Target, an FeS cluster biogenesis domain-containing protein from Bdellovibrionota: MSDSVIDRDRINTPQIQLEDEARNQLIMMWKFDPTLEDKVFRFSIDGKGCDGFDYACGFDVAHDEDFKVLVEGSENKFFAFDPFAARYMPFVQLDFKQDFQNNTEGFVVTNLAQTDFKGKFWRKDPTKELPLKGQQ

Starting antibody Fv: VH: QVQLVQSGAEVKKPGASVKVSCKASGYTSKEQLIHWVRQAPGQRPEWMGWIFLNLPGRKYSQKFQDRVNLTRDTSASTVFMELINLRFEDTAIYYCIREEDENPWGQGTLVTVSS VL: EIVLTQSPLSLPVTLGQPASISCRSSQDLQTLKGNNFLNWFQQRPGQSPRRLIYKGSNRDSGVPDRFSGSGSGTDFTLRISRVEAEDIGVYYCMQLKELPLTFGQGTRLEIK

Predicted starting complex, target first:
Amino acid sequence: MSDSVIDRDRINTPQIQLEDEARNQLIMMWKFDPTLEDKVFRFSIDGKGCDGFDYACGFDVAHDEDFKVLVEGSENKFFAFDPFAARYMPFVQLDFKQDFQNNTEGFVVTNLAQTDFKGKFWRKDPTKELPLKGQQ
Amino acid sequence: QVQLVQSGAEVKKPGASVKVSCKASGYTSKEQLIHWVRQAPGQRPEWMGWIFLNLPGRKYSQKFQDRVNLTRDTSASTVFMELINLRFEDTAIYYCIREEDENPWGQGTLVTVSS
Amino acid sequence: EIVLTQSPLSLPVTLGQPASISCRSSQDLQTLKGNNFLNWFQQRPGQSPRRLIYKGSNRDSGVPDRFSGSGSGTDFTLRISRVEAEDIGVYYCMQLKELPLTFGQGTRLEIK
């Protein structure tokens, strides 16, 4: 009862706006780091606050339930979303940014649909529900 | 043919830091991934991290991530490994390694930590 | 992290005789594509290591054909068909299946 299963058939595969810096970084990491050969690049939801969901991304093991998207410029490498992430991250932008002041760098994920899941009242919209098996 | 040339040996006191350079020379592609490993006396080599020479990416071993900083100077074809808060057990030979079809190791840099 | 166990740790050999070094992995080093991410290195006295074998069985350029690598998954072997004097040194296996990269304990090859 409390363990309802997400109905993947009612979730669209996400779309990714892949910036050139991120694409090049991904392709070169897969090319030169052999420990990534079997990995996907996962988008995930870490939590939520009043400003909407918090997002994360990184290389990860593939799962059977994943929604997969071929990475532009690769032959056989994929982005991955679990069904929950796929429902709430339908349009994402992935970039790679450097912070020269702090000598840090990393992938930056932005949910281009973030405003649809922001604030107190978005959960009342039935078009934004999480589809579950056995519901109509 | 690619060669990796490292900076010279160093003697440091506990609590100090060290910065080892590794210059790539010879015939090479633009994109190079450089690994850092160390080998303490009588012990197996130990991986510390990797850094791209001509791209921004880098990665750290979880064991070292709080004490190691990998940096690059692309115009000089050089990467650097800095290890802070040195301890006696950090005495080792530090190597840079190119990850490619040619897999050269640098000549090694002995870092000795003694009081 | 993946543990590599080499045997023997010390290997005295008569010149011209064969030598074999075993490397066992705590985890499967074969990828879904069938690649075995296990390399072999030679470290001569006073020198930096050099790669001999990559992906379990591929000999590097310039490595004499008396060196060969075999095995898959968790069990790997480096063979020297006829040991020569310049083969004295320590031999390491290393895995590249997962980070952190890890090495075997090393096998010291000596001439009797």

The site centred on the target's M28 to D38 stretch. The heavy chain covered hydrophobic M28, M29 and F32 and reached across to F96, Q98 and E105, while the light chain met P34, T35 and acidic E37 and D38. Numbering is sequential along each chain. All structures and binding changes here were computed, and none was checked by experiment.

## Round 1: Heavy-chain G57R

The CDR-H2 swap G57R ranked far lower than the starting design. Glycine had lain just within reach of target Q25, F96 and E105, and with arginine the complex could not be modelled reliably. A positive charge near E105 sounds attractive, but there may have been no room for so long a side chain.

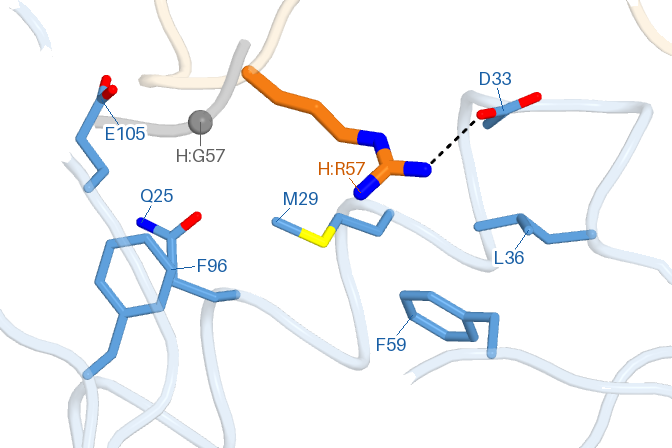
Heavy-chain G57R, with the old residue gray, the new one orange and target residues, including Q25, F96 and E105, blue. Throughout, dashed lines are the polar contacts of just the one model drawn; the description keeps to bonds found in a majority of the models.

## Round 2: Heavy-chain E31I

Predicted affinity decreased with E31I in CDR-H1. The glutamate had rested against target M28 and F32, seemingly good neighbours for isoleucine. The variant gave no dependable structure, so the cause remained unclear.

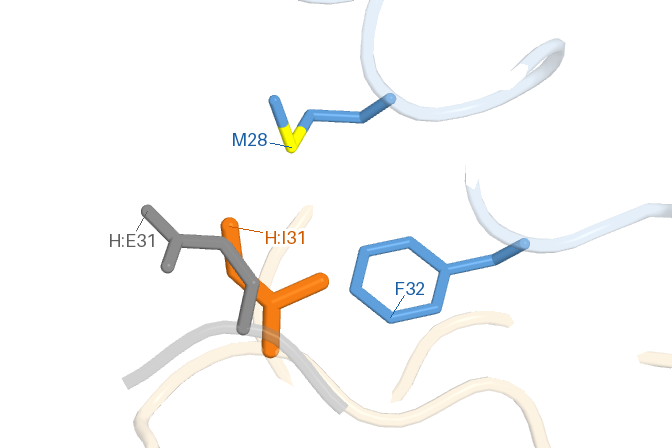
Heavy-chain E31I beside target M28 and F32.

## Round 3: Heavy-chain L55M

L55M in CDR-H2 ranked higher and became the parent, the design on which further swaps were made. Leucine had contacted target M28, and methionine kept that contact while adding Q25. Its longer, more flexible side chain probably fitted the target helix better.

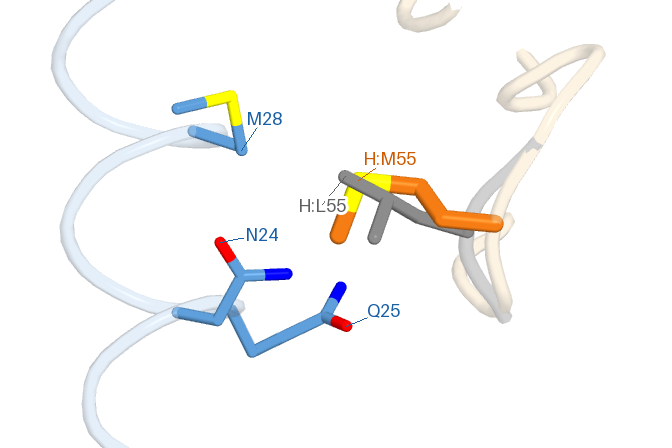
Heavy-chain L55M with target N24, Q25 and M28.

## Round 4: Heavy-chain F52L + light-chain L96K

This pair sharply decreased predicted affinity. Heavy-chain F52 had nestled against target M28, M29 and F32, while light-chain L96 lay against P34 and shared a backbone hydrogen bond with T35. No trustworthy binding geometry emerged afterwards. Losing the aromatic ring, placing a charge beside proline, or both could have been responsible.

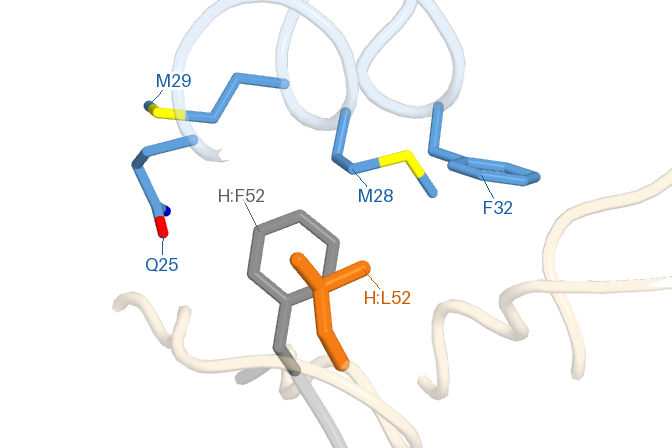
Heavy-chain F52L among target Q25, M28, M29 and F32.

## Round 5: Heavy-chain Q32H + light-chain F37L

Together these swaps ranked higher, and both were carried forward. Heavy-chain position 32 had no persistent target contact before or after, and light-chain L37 only grazed target P34 and E37, where phenylalanine had fitted closely.

Elsewhere, heavy-chain E31 lost contact with target F32, and light-chain K33 drew away from target E37 and K77. Less repulsion between the lysines may have helped, but the contacts offered no clear explanation.

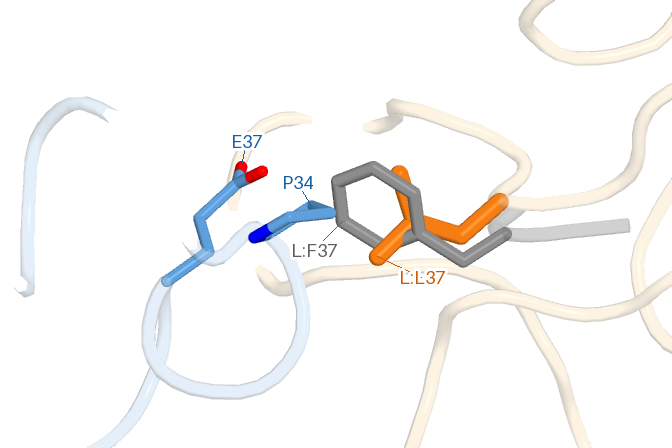
Light-chain F37L next to target P34 and E37.

## Round 6: Light-chain L32S

L32S in CDR-L1 left the ranking about the same and was not kept. The backbone hydrogen bond to target D38 survived, while leucine's packing against that residue gave way to a hydrogen bond from serine. It appeared to be an even trade.

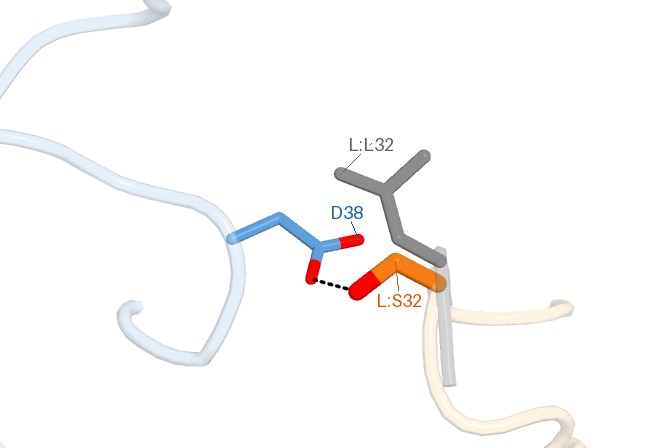
Light-chain L32S beside target D38.

## Round 7: Heavy-chain R58N + E100L

The design carrying R58N + E100L ranked lower than the parent. In CDR-H2, R58 had held target E105 through a salt bridge and a backbone hydrogen bond, whereas the shorter, neutral asparagine hardly reached it. In CDR-H3, leucine lost E100's contact with target F32, although heavy-chain E99 picked one up. The broken charge pair was a plausible cause, but neither swap was tested alone.

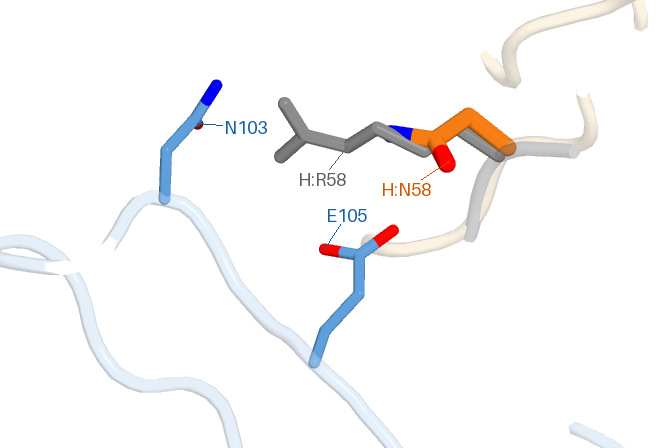
Heavy-chain R58N with target N103 and E105.

## Round 8: Light-chain E98D

Predicted affinity held roughly steady with E98D in CDR-L3, so the parent stayed. Glutamate had brushed target T35, and aspartate formed a salt bridge with target K39. Surface charge pairs compete with water, which may explain why this one added so little.

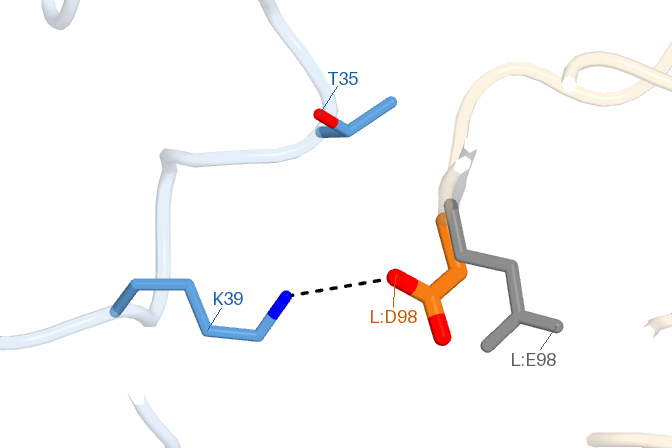
Light-chain E98D near target T35 and K39.

## Round 9: Light-chain K33D + L101W

A large decrease in predicted affinity followed K33D + L101W. Where lysine had skimmed target E37, aspartate set one negative charge beside another, and light-chain T31 and N35 lost their hydrogen bonds to E37. Tryptophan, like the leucine before it, scarcely met target T35. Repulsion at E37 seemed the likelier problem, though the added bulk in CDR-L3 could have contributed.

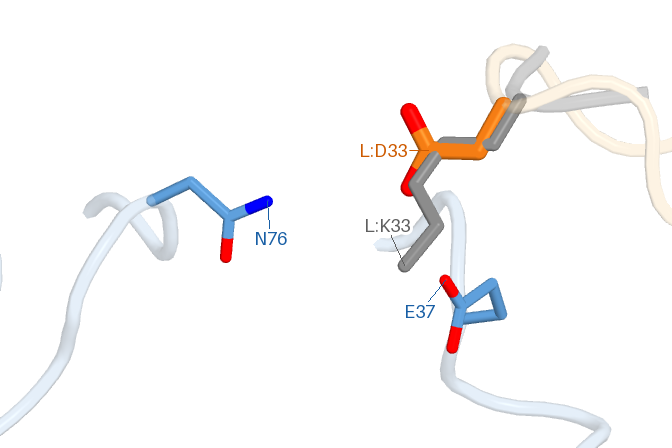
Light-chain K33D with target E37 and N76.

## Round 10: Heavy-chain H32I + light-chain L101N

This combination ranked about level with the parent and was set aside. Neither histidine nor isoleucine at heavy-chain 32 engaged the target consistently, and light-chain 101 remained at the fringe of target T35. Heavy-chain E31 gained packing against target M28 and F32, as did heavy-chain R58 against E105, without evident benefit.

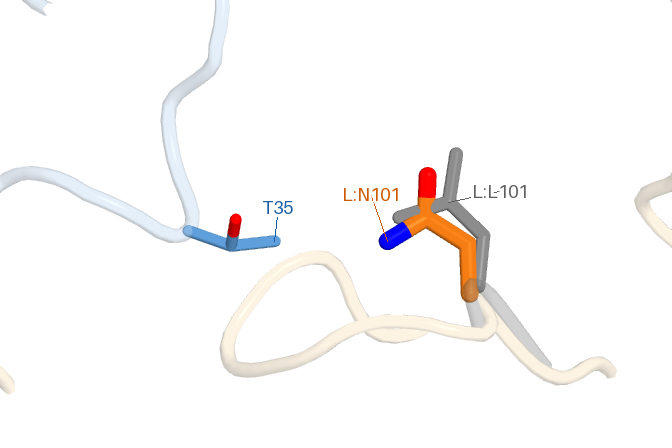
Light-chain L101N near target T35.

## Round 11: Light-chain T31S + L96T

With T31S + L96T, the design ranked lower. Serine in CDR-L1 preserved the hydrogen bond to target E37 but lost threonine's close fit against E37 and D38. In CDR-L3, position 96 still leaned on target P34. That suggested threonine's methyl group mattered at 31, although a poor fit for its branched shape at 96 could not be excluded.

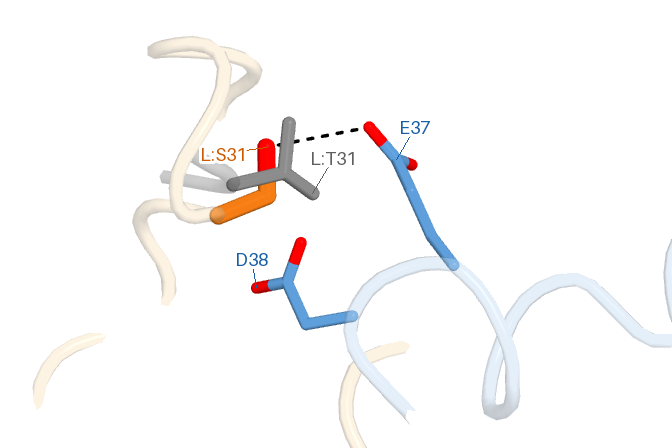
Light-chain T31S beside target E37 and D38.

## Round 12: Heavy-chain K30E

K30E in CDR-H1 increased predicted affinity, giving a new parent. Neither residue made lasting contact with the target. Neighbouring heavy-chain E31 settled against target M28 and F32, but it had also done so in rounds 6 and 10 with no gain. The contacts therefore did not explain the result, and a longer-range effect of the charge reversal was only a possibility.

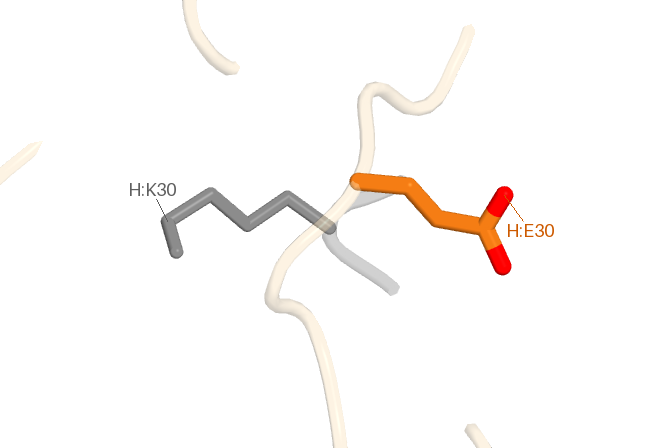
Heavy-chain K30E, with no target residue near enough to show.

## Round 13: Light-chain L96S + L99S

These CDR-L3 swaps ranked higher and both joined the parent. S96 stayed against target P34 and gained a backbone hydrogen bond with T35, while S99 gave up most of leucine's contact with T35.

Across the interface, heavy-chain W50 gained contact with target D33, and heavy-chain R58 pressed against E105 and hydrogen-bonded to the backbone of N103, though heavy-chain E31 let go of F32. The smaller side chains may jointly have allowed the antibody to seat better.

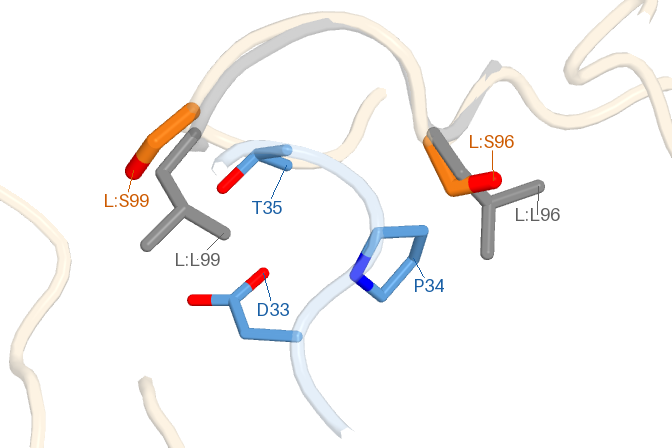
Light-chain L96S + L99S along target D33, P34 and T35.

## Round 14: Heavy-chain K59I

Little changed in predicted affinity with K59I in CDR-H2, and lysine was retained. It had made a salt bridge with target D33 and a hydrogen bond with T35, whereas isoleucine lay against M29. The hydrophobic contact apparently made up for the lost polar ones.

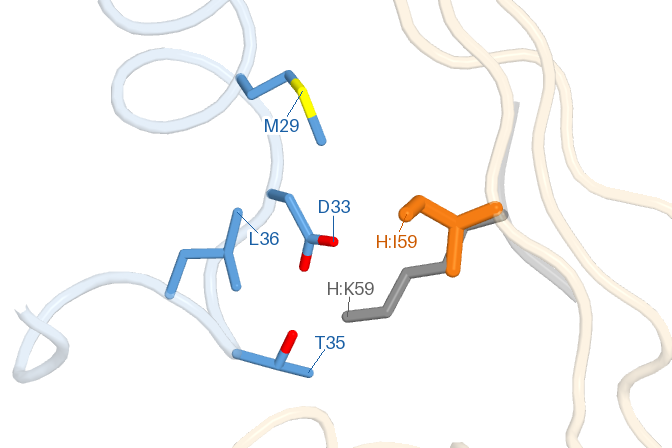
Heavy-chain K59I among target M29, D33, T35 and L36.

## What the predictions favor

The best design came from round 13 and ranked far higher than the start, with a confidently modelled interface. It carried heavy-chain K30E + Q32H + L55M and light-chain F37L + L96S + L99S.

Final sequence: VH: QVQLVQSGAEVKKPGASVKVSCKASGYTSEEHLIHWVRQAPGQRPEWMGWIFLNMPGRKYSQKFQDRVNLTRDTSASTVFMELINLRFEDTAIYYCIREEDENPWGQGTLVTVSS VL: EIVLTQSPLSLPVTLGQPASISCRSSQDLQTLKGNNLLNWFQQRPGQSPRRLIYKGSNRDSGVPDRFSGSGSGTDFTLRISRVEAEDIGVYYCMQSKESPLTFGQGTRLEIK

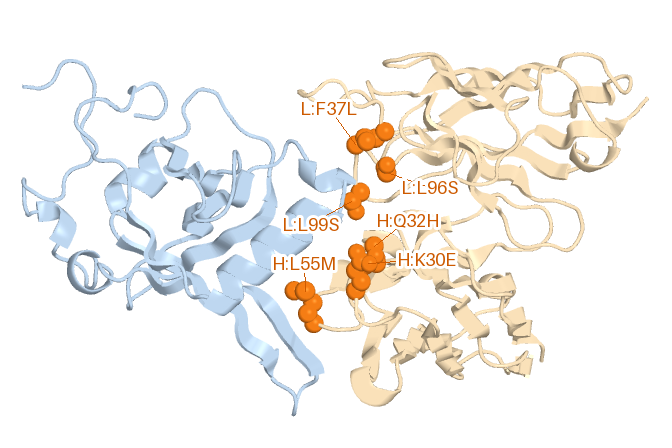
The final complex, with the target pale blue, the antibody pale orange and side chains changed from the start as orange spheres.

On the heavy chain, the predictions favor covering target M28, M29 and F32 with aromatic W50 and F52, alongside a flexible methionine at 55 that also reaches target Q25. They favor keeping glutamate at 31 and positive R58 and R72 opposite target E105. Glutamate is preferred to lysine at 30, while 59 accepts lysine or isoleucine.

On the light chain, they favor hydrogen-bond donors T31 and N35 facing target E37, and small serines at 96 and 99, taken together, beside target P34 and T35. Position 32 holds target D38 through its backbone with either leucine or serine.

The single swaps to avoid are heavy-chain G57R and E31I. Paired swaps also argue, less directly, against removing the ring of heavy-chain F52 or the charge of R58, trimming light-chain T31, or placing an acidic side chain next to target E37.